# Substitutions in a minibinder against the Holliday junction resolvase RusA

The target is the Holliday junction resolvase RusA, a prophage-encoded endonuclease from Desulfurobacteriaceae.

Target sequence: MKFKFFFVGKIPSKANYKKISHRRVNGEMKPFIVNNPAVLKAQREALWQLHIQKLFYGLEKFPIEKPVKVSLVFFLSGRVKQRDIDNAEKFVGDILEKGGVLKRDSLIYRKENVEKRIGIKGFDEVVYIEIEELKEEERIDHEKGKPNFPEEFYQFLKKMNMELPNEG

Starting binder sequence: MSYKEIFRIIQNRLDELRDLLKKKKDKSSGDDPDGDDDDDDEDNEMYMRQVMWMREQIDKMSRYFQ

Folding the sequences together gives this model.
Amino acid sequence: MKFKFFFVGKIPSKANYKKISHRRVNGEMKPFIVNNPAVLKAQREALWQLHIQKLFYGLEKFPIEKPVKVSLVFFLSGRVKQRDIDNAEKFVGDILEKGGVLKRDSLIYRKENVEKRIGIKGFDEVVYIEIEELKEEERIDHEKGKPNFPEEFYQFLKKMNMELPNEG
Amino acid sequence: MSYKEIFRIIQNRLDELRDLLKKKKDKSSGDDPDGDDDDDDEDNEMYMRQVMWMREQIDKMSRYFQ
Repeated sequence: MKFKFFFVGKIPSKANYKKISHRRVNGEMKPFIVNNPAVLKAQREALWQLHIQKLFYGLEKFPIEKPVKVSLVFFLSGRVKQRDIDNAEKFVGDILEKGGVLKRDSLIYRKENVEKRIGIKGFDEVVYIEIEELKEEERIDHEKGKPNFPEEFYQFLKKMNMELPNEG
Repeated sequence: MSYKEIFRIIQNRLDELRDLLKKKKDKSSGDDPDGDDDDDDEDNEMYMRQVMWMREQIDKMSRYFQ
């Protein structure tokens, strides 16, 4: 079964994920590393958005506790070339876990398609999310399968007198 | 998948969610309006507002990509 989710709002960047804050401790100003308030706001909004989207499928189906594959399409505001897709992916993993869609973000075994696209400056951003549980054979292959190397790579290894991973 | 297709999928899902929330409200009103579901009614209204807000944002973005 394929689950389709999306988030509408502001997707945090790496530069804004953590910030240095100063607080008085025993009369002295000391620096602390804290989560950016904008990140916390985006996460709270995502919790509500993901919860209502779970209602469509039935709450009893969540959190997903089996390994999954995901596809992500980001519509980012501003200058797309300056946006780091890794930070956007981290945000999605975090909200999928905190929002109770996935039991743990480590259940994402494969990302089939992850792309960023230009959005509209000054408008909200969107991430479109597809999640599908791995079939049992796919799960076993990821956990216990042998590497699938091209034939040319195997011929290279033989030429270099190197052993291949155990086939057994 | 194109921008238009992705936004249409999102719009259709938001319409389905709105309809789902309406059915839950209609069922509650028809069965027992005085029942123990007061918390569910408040949550349903909150969810409806969020769905409508998200739909408005998606519609604005979709018009830009026409």

All structures and effects on binding described here are computed predictions, not measurements.

## Step 1: Leu14Phe

Leu14Phe, in the binder's first helix, is expected to reduce affinity. Phenylalanine keeps the position hydrophobic but replaces a branched side chain with a larger, flat ring. Neither the starting design nor the variant settles reliably on the target, so there are no contacts to explain the loss. The starting design remains the parent.

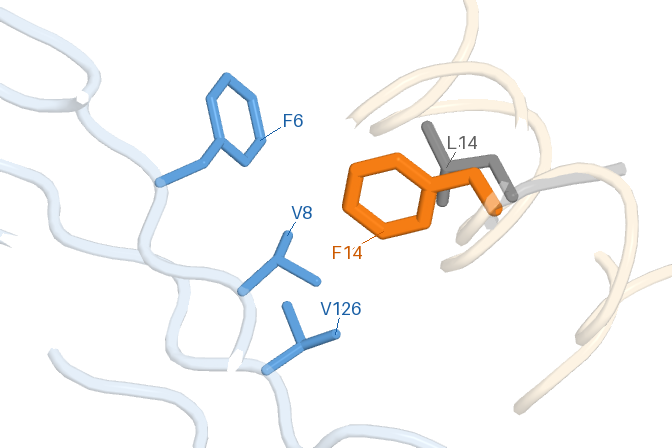
Leu14Phe near target Phe6, Val8 and Val126, with the old binder overlaid on the new pose, the old side chain in gray, the new one in orange and target residues in blue. Each close-up shows one of several predicted models, with close polar atoms joined by dashes; the description keeps to bonds found in a majority of the models.

## Step 2: Leu14Gln

Affinity is also expected to fall with Leu14Gln. Glutamine suits a helix well, but it puts a polar amide where leucine offers only hydrocarbon. The binder's placement stays uncertain, leaving the cause open, and the substitution is dropped.

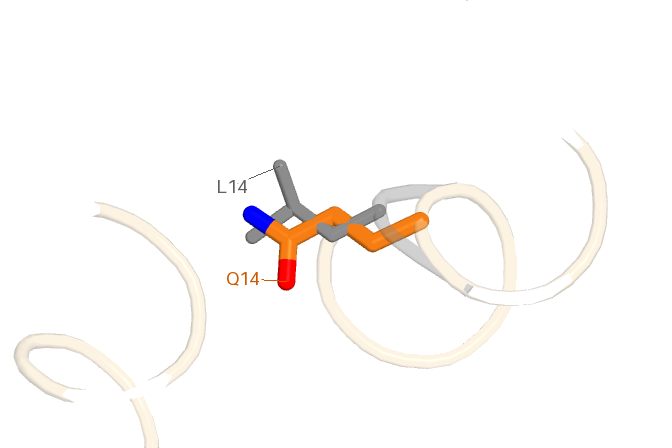
Leu14Gln, with the old binder overlaid on the new pose and no target residue near enough to draw.

## Step 3: Leu14Gly

Leu14Gly is expected to reduce affinity and is not kept. Glycine removes the side chain and tends to loosen a helix. Again there is no dependable complex to inspect, but with aromatic, polar and minimal replacements all losing, I infer that leucine's size and hydrophobicity suit this position.

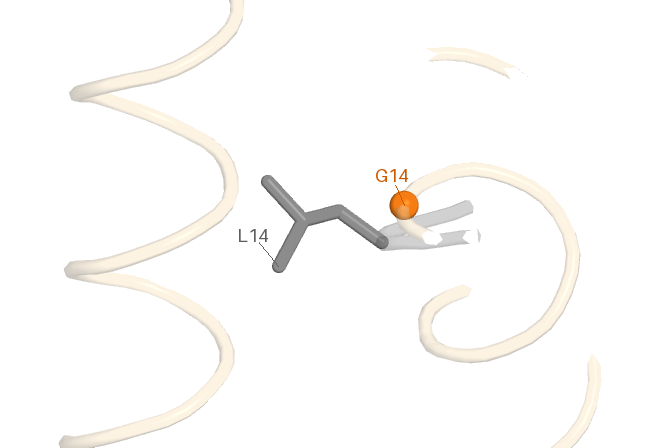
Leu14Gly, with the old binder superposed on the new pose and no target residue within drawing range.

## Step 4: Tyr64Leu

Tyr64Leu, near the end of the binder's second helix, is expected to leave affinity about the same. The parent's tyrosine has no reliable contacts, whereas the leucine lies against Ile120 and Phe123 in a target loop. Those are reasonable hydrophobic partners, but the contact brings no clear predicted gain, and Tyr64 stays.

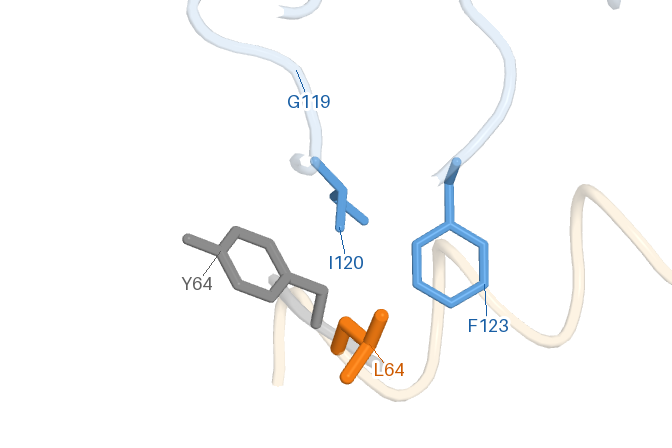
Tyr64Leu beside target Gly119, Ile120 and Phe123.

## Step 5: Met54Phe

A reduction in affinity is expected from Met54Phe, in the middle of the second helix. Methionine can bend to fit its surroundings, while a phenyl ring needs a broader space of the right shape. That may be the difficulty, though neither design is positioned firmly enough to tell. The parent keeps Met54.

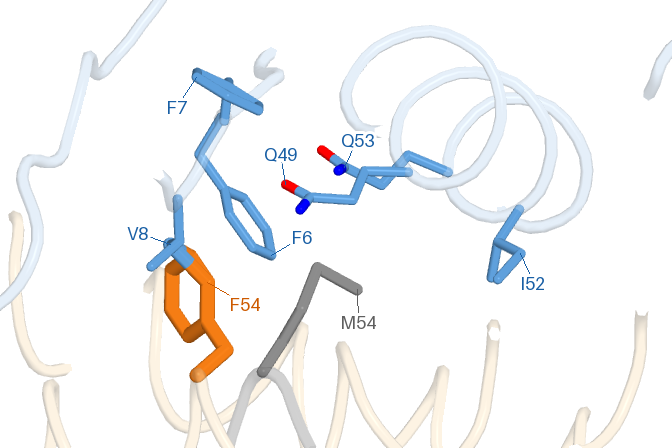
Met54Phe with target Phe6, Val8, Gln49, Ile52 and Gln53.

## Step 6: Ile10Trp

Ile10Trp is expected to reduce affinity. It puts the largest side chain in place of a compact, branched one in the first helix. Crowding is conceivable, but no trustworthy binding arrangement emerges before or after the change. The substitution is discarded.

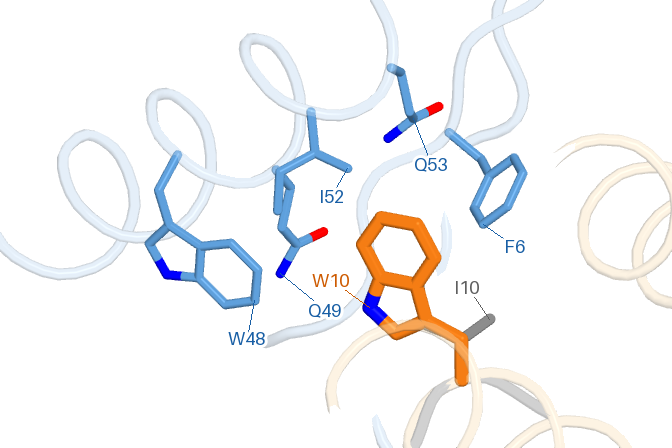
Ile10Trp near target Phe6, Trp48, Gln49, Ile52 and Gln53, with the old binder overlaid on the new pose.

## Step 7: Ile10Gln

With Ile10Gln, too, the expected affinity is lower, so Ile10 is retained. The complex remains poorly defined. Since both a bulky aromatic and a polar residue do worse, the position may call for a hydrophobic side chain of about isoleucine's size.

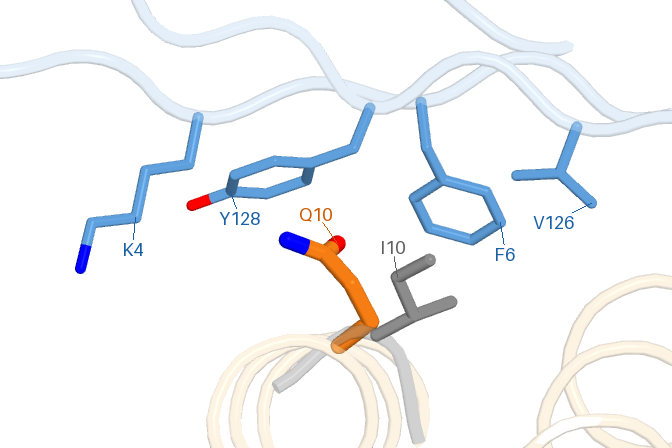
Ile10Gln with target Lys4, Phe6, Val126 and Tyr128.

## Step 8: Gln57Gly

Gln57Gly is expected to make little difference to affinity. Losing a side chain and adding flexibility to the second helix might seem costly, but both designs dock uncertainly, so this is weak evidence that the position is tolerant. The parent is unchanged.

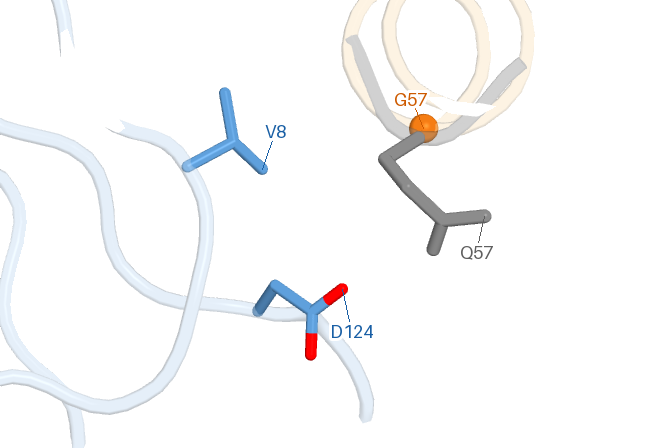
Gln57Gly near target Val8 and Asp124.

## Step 9: Ile9Lys+Met54Ala

Together, Ile9Lys+Met54Ala are expected to reduce affinity. The first adds a positive charge to the first helix, and the second cuts a side chain in the second helix back to a methyl group. Both give up hydrophobic bulk, but their effects cannot be separated and no reliable contacts appear. Neither is carried forward.

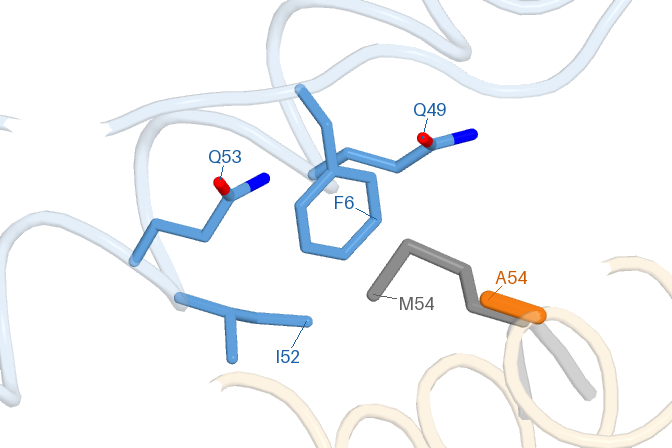
Met54Ala with target Phe6, Gln49, Ile52 and Gln53.

## Step 10: Met46Lys+Met61Arg

Met46Lys+Met61Arg is expected to enhance affinity greatly. Two methionines in the second helix become positively charged residues, and the previously ill-defined complex now has a clear arrangement. Binder Lys46 only grazes target Trp48. Binder Arg61 lies against target Ile120, Phe123 and Val126 and hydrogen bonds to the backbone of Asp124.

Arginine suits such a loop, since its aliphatic stem can rest on hydrophobic residues while its tip donates hydrogen bonds. Its richer contacts do not prove that it causes the gain, however, because the two substitutions arrive together. Both enter the new parent.

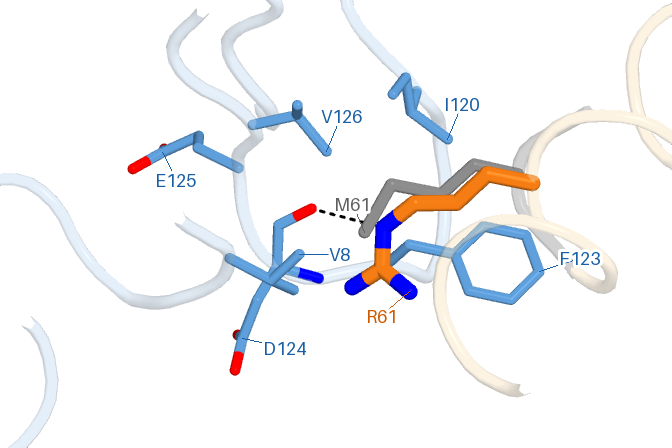
Met61Arg among target Val8, Ile120, Phe123, Asp124 and Val126.

## Step 11: Ile10Val+Trp53Leu

A large drop in affinity is expected for Ile10Val+Trp53Leu. In the parent, binder Ile10 rests on target Phe6 and Tyr128, and binder Trp53 covers target Val8, all three partners lying in strands. Both replacements are smaller hydrophobic residues, and with them the defined binding arrangement disappears.

They may leave this surface underfilled. That would fit the earlier preference for isoleucine at position 10, but either substitution could be responsible. The pair is rejected.

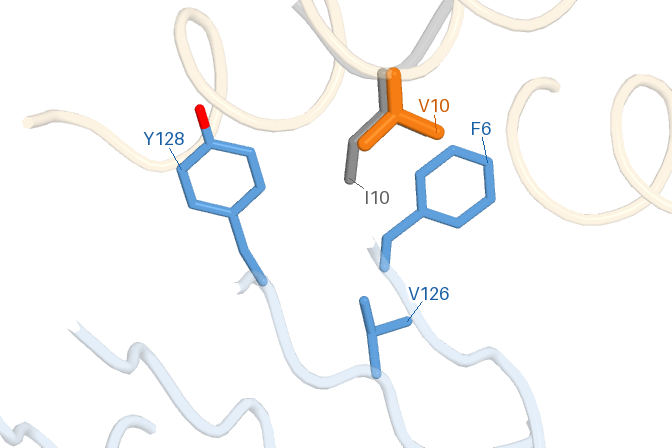
Ile10Val with target Phe6, Val126 and Tyr128.

## Step 12: Gln50Phe

Gln50Phe is expected to reduce affinity sharply. The parent's Gln50, in the second helix, fits against Trp48, Gln49 and Ile52 of a target helix, while the variant can no longer be placed reliably. Nearby hydrophobic residues evidently do not guarantee room for a ring. I infer that this partly polar site prefers glutamine's slender, flexible chain and amide, and the parent keeps it.

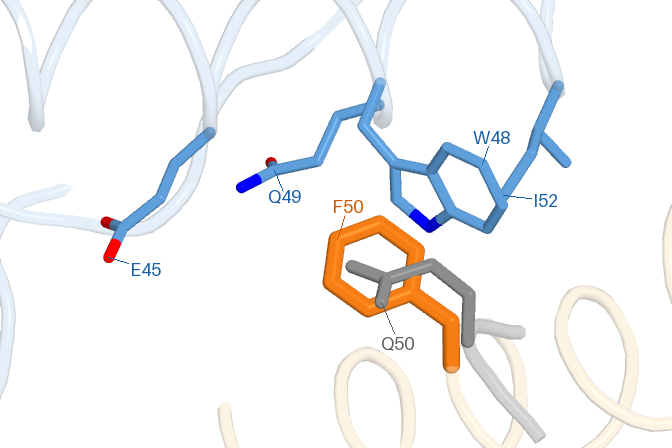
Gln50Phe beside target Glu45, Trp48, Gln49 and Ile52.

## Step 13: Met54Gly+Arg61Ala

Met54Gly+Arg61Ala is expected to reduce affinity greatly. Binder Met54 contacts target Phe6 and Gln49, whereas glycine makes no persistent contact. Binder Ala61 still reaches target Phe123, but loses Ile120, Val126 and the hydrogen bond to the Asp124 backbone.

Other contacts shift as well. Binder Tyr3 gains a hydrogen bond to target Arg117, and binder Phe65 meets target Phe75 and Arg117. Meanwhile, hydrogen bonds from the binder's Met1 backbone to target Arg117 and from binder Arg13 to the target's Lys4 backbone disappear, as does binder Tyr47's contact with target Trp48. Lost packing and a looser helix are plausible causes, but the cost cannot be divided between the substitutions. Neither is kept.

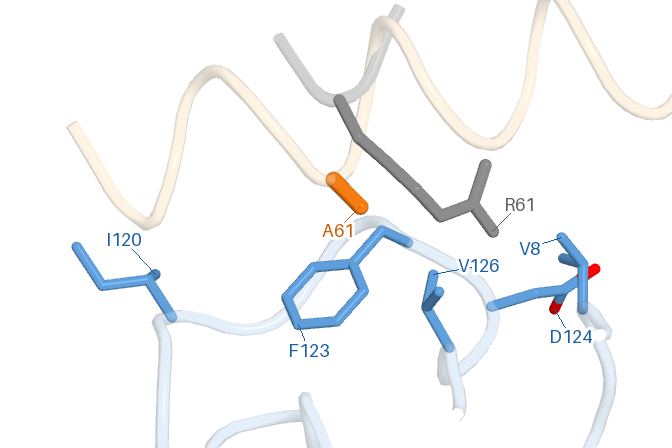
Arg61Ala with target Val8, Ile120, Phe123, Asp124 and Val126.

## Step 14: Tyr3Phe+Ile10Trp

For Tyr3Phe+Ile10Trp, a large reduction in affinity is expected. The parent's first helix sets Tyr3 against target Phe75 and Ile10 against target Phe6 and Tyr128, and the variant has no dependable placement. Tryptophan may be too bulky for that aromatic surface, consistent with its loss alone in step 6. The effect of removing Tyr3's hydroxyl is not isolated, and the parent stands.

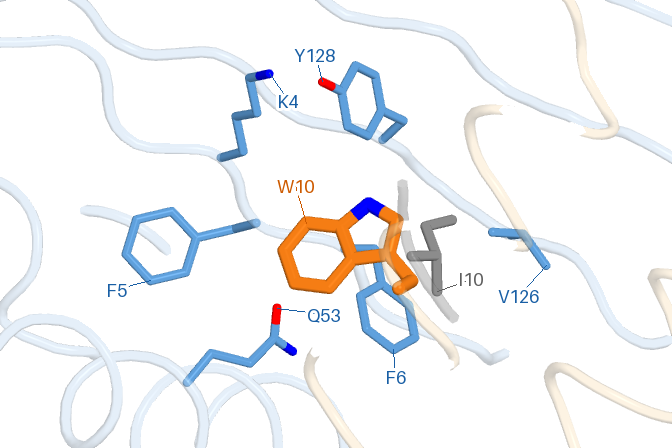
Ile10Trp near target Lys4, Phe6, Gln53, Val126 and Tyr128.

## Step 15: Arg13Glu

Arg13Glu is expected to reduce affinity. From the first helix, binder Arg13 bridges a target strand and helix, lying against Phe6 and Phe56 and hydrogen bonding to Tyr57 and the backbone of Lys4. Glutamate retains only a contact with Lys4, and binder Leu17 also loses touch with target Gln53.

An acidic residue beside a lysine might look attractive, but glutamate is shorter than arginine and cannot donate the same hydrogen bonds. Reach and bonding probably count for more here than simple charge pairing. Arg13 stays.

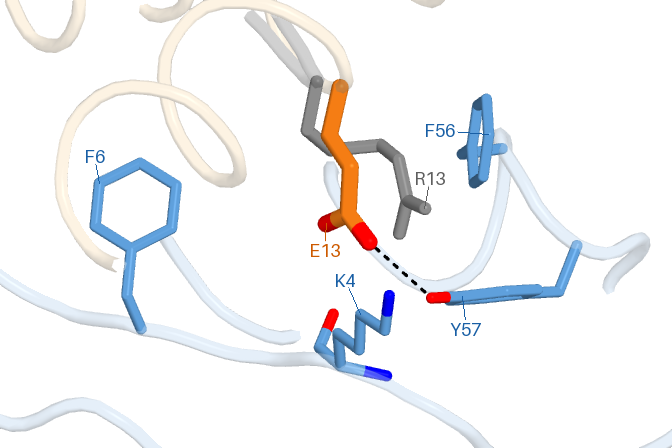
Arg13Glu with target Lys4, Phe6, Phe56 and Tyr57.

## Step 16: Arg61Ser

Affinity is expected to be essentially unchanged by Arg61Ser. Serine gives up arginine's contacts with target Ile120, Phe123 and Val126 but keeps a hydrogen bond to the Asp124 backbone. Binder Phe65 moves from target Ile120 to Phe75, Arg117 and Ile118, and binder Lys60 loses target Phe123.

Neither a long side chain nor a positive charge therefore seems essential at position 61. The shared hydrogen bond may matter more, or Phe65's new contacts may compensate. Alanine lacks that bond in step 13, although Met54Gly confounds the comparison. With no clear gain, the parent keeps Arg61.

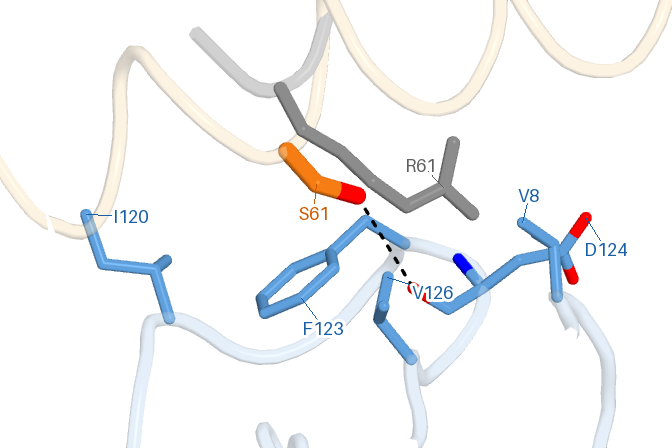
Arg61Ser near target Val8, Ile120, Phe123, Asp124 and Val126.

## Step 17: Tyr47Thr+Ile58Val

Tyr47Thr+Ile58Val is expected to reduce affinity substantially. Binder Tyr47 spreads across Trp48, His51, Ile52 and Leu55 of the target helix, while threonine reaches only Ile52. Further along the second helix, binder Ile58 contacts target Val8 and Val126, while valine merely brushes Val8.

Binder Phe65 gains target Phe75, but binder Gln50 loses target Ile52, binder Arg61 loses target Ile120, and the Met1 backbone bond to target Arg117 goes. Reduced hydrophobic coverage is the likely explanation, perhaps with a penalty for β-branched threonine in a helix. The individual costs are unknown, and both substitutions are dropped.

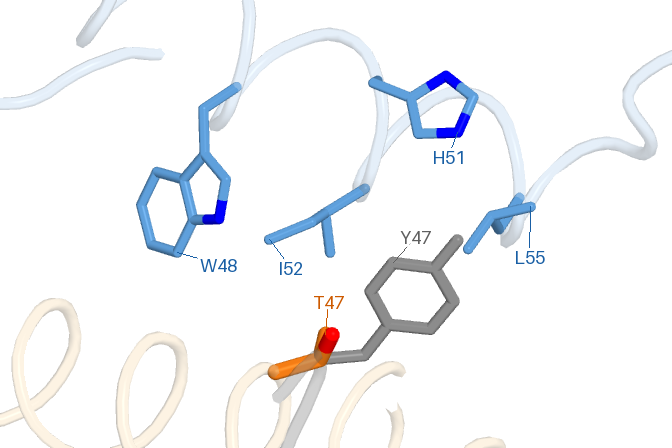
Tyr47Thr beside target Trp48, His51, Ile52 and Leu55.

## Step 18: Tyr3Ser

Tyr3Ser is expected to enhance affinity. At the start of the first helix, serine preserves tyrosine's contact with target Phe75 and adds a hydrogen bond to target Arg117. Binder Phe7 also gains target Val126, and binder Phe65 gains target Phe75.

The smaller residue may let these rings settle onto the strands while placing its hydroxyl within reach of the arginine. The bond alone need not explain the gain, since tyrosine forms one in the unfavorable variant of step 13. Ser3 is carried forward.

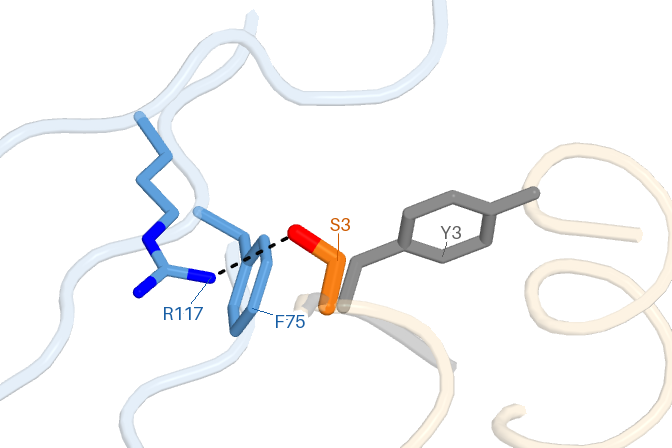
Tyr3Ser with target Phe75 and Arg117.

## The final design and the target's preferences

The best design overall carries Tyr3Ser+Met46Lys+Met61Arg. It has a confidently predicted interface and is expected to bind far more strongly than the starting design.

Final binder sequence: MSSKEIFRIIQNRLDELRDLLKKKKDKSSGDDPDGDDDDDDEDNEKYMRQVMWMREQIDKRSRYFQ

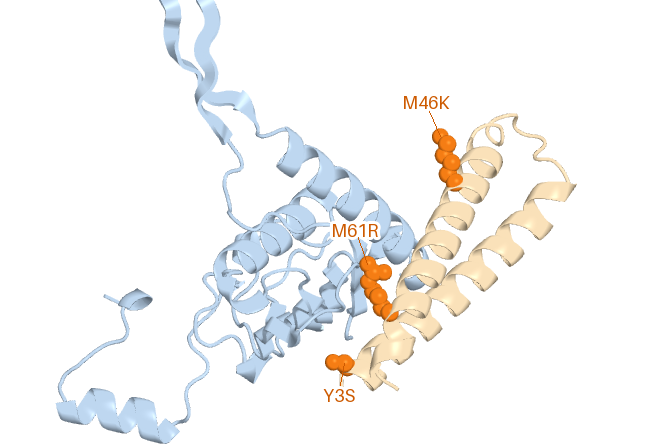
The final complex, with the target in pale blue, the binder in pale orange and side chains that differ from the start as orange spheres.

The predictions favor two helices that cover the target's hydrophobic strand residues with closely fitting side chains. Binder Ile10 meets target Phe6 and Tyr128, Leu14 and Met54 meet target Phe6, and Trp53 and Ile58 cover target Val8. Leu14, Ile10 and Met54 each outperform their single replacements, though in a parent of uncertain placement. Support for Trp53 and Ile58 comes only from paired substitutions.

Against the target helix, the favored binder residues are a broad aromatic at 47 and glutamine at 50, which in the final model also hydrogen bond to target His51 and Trp48, respectively. Arginine is favored at binder position 13, linking target Tyr57 to the Lys4 backbone.

At the edges, the predictions favor a small polar residue at binder position 3, beside target Phe75 and Arg117. Position 61 accepts arginine or serine, both bonding to the target's Asp124 backbone. Lys46 accompanies Arg61 in the largest gain, but its own contribution is unresolved.

The predictions argue against bulkier rings at binder positions 10, 14, 50 and 54, polar replacements at 10 and 14, glutamate at 13, and trimming the hydrophobic side chains that cover the target's strands and helix.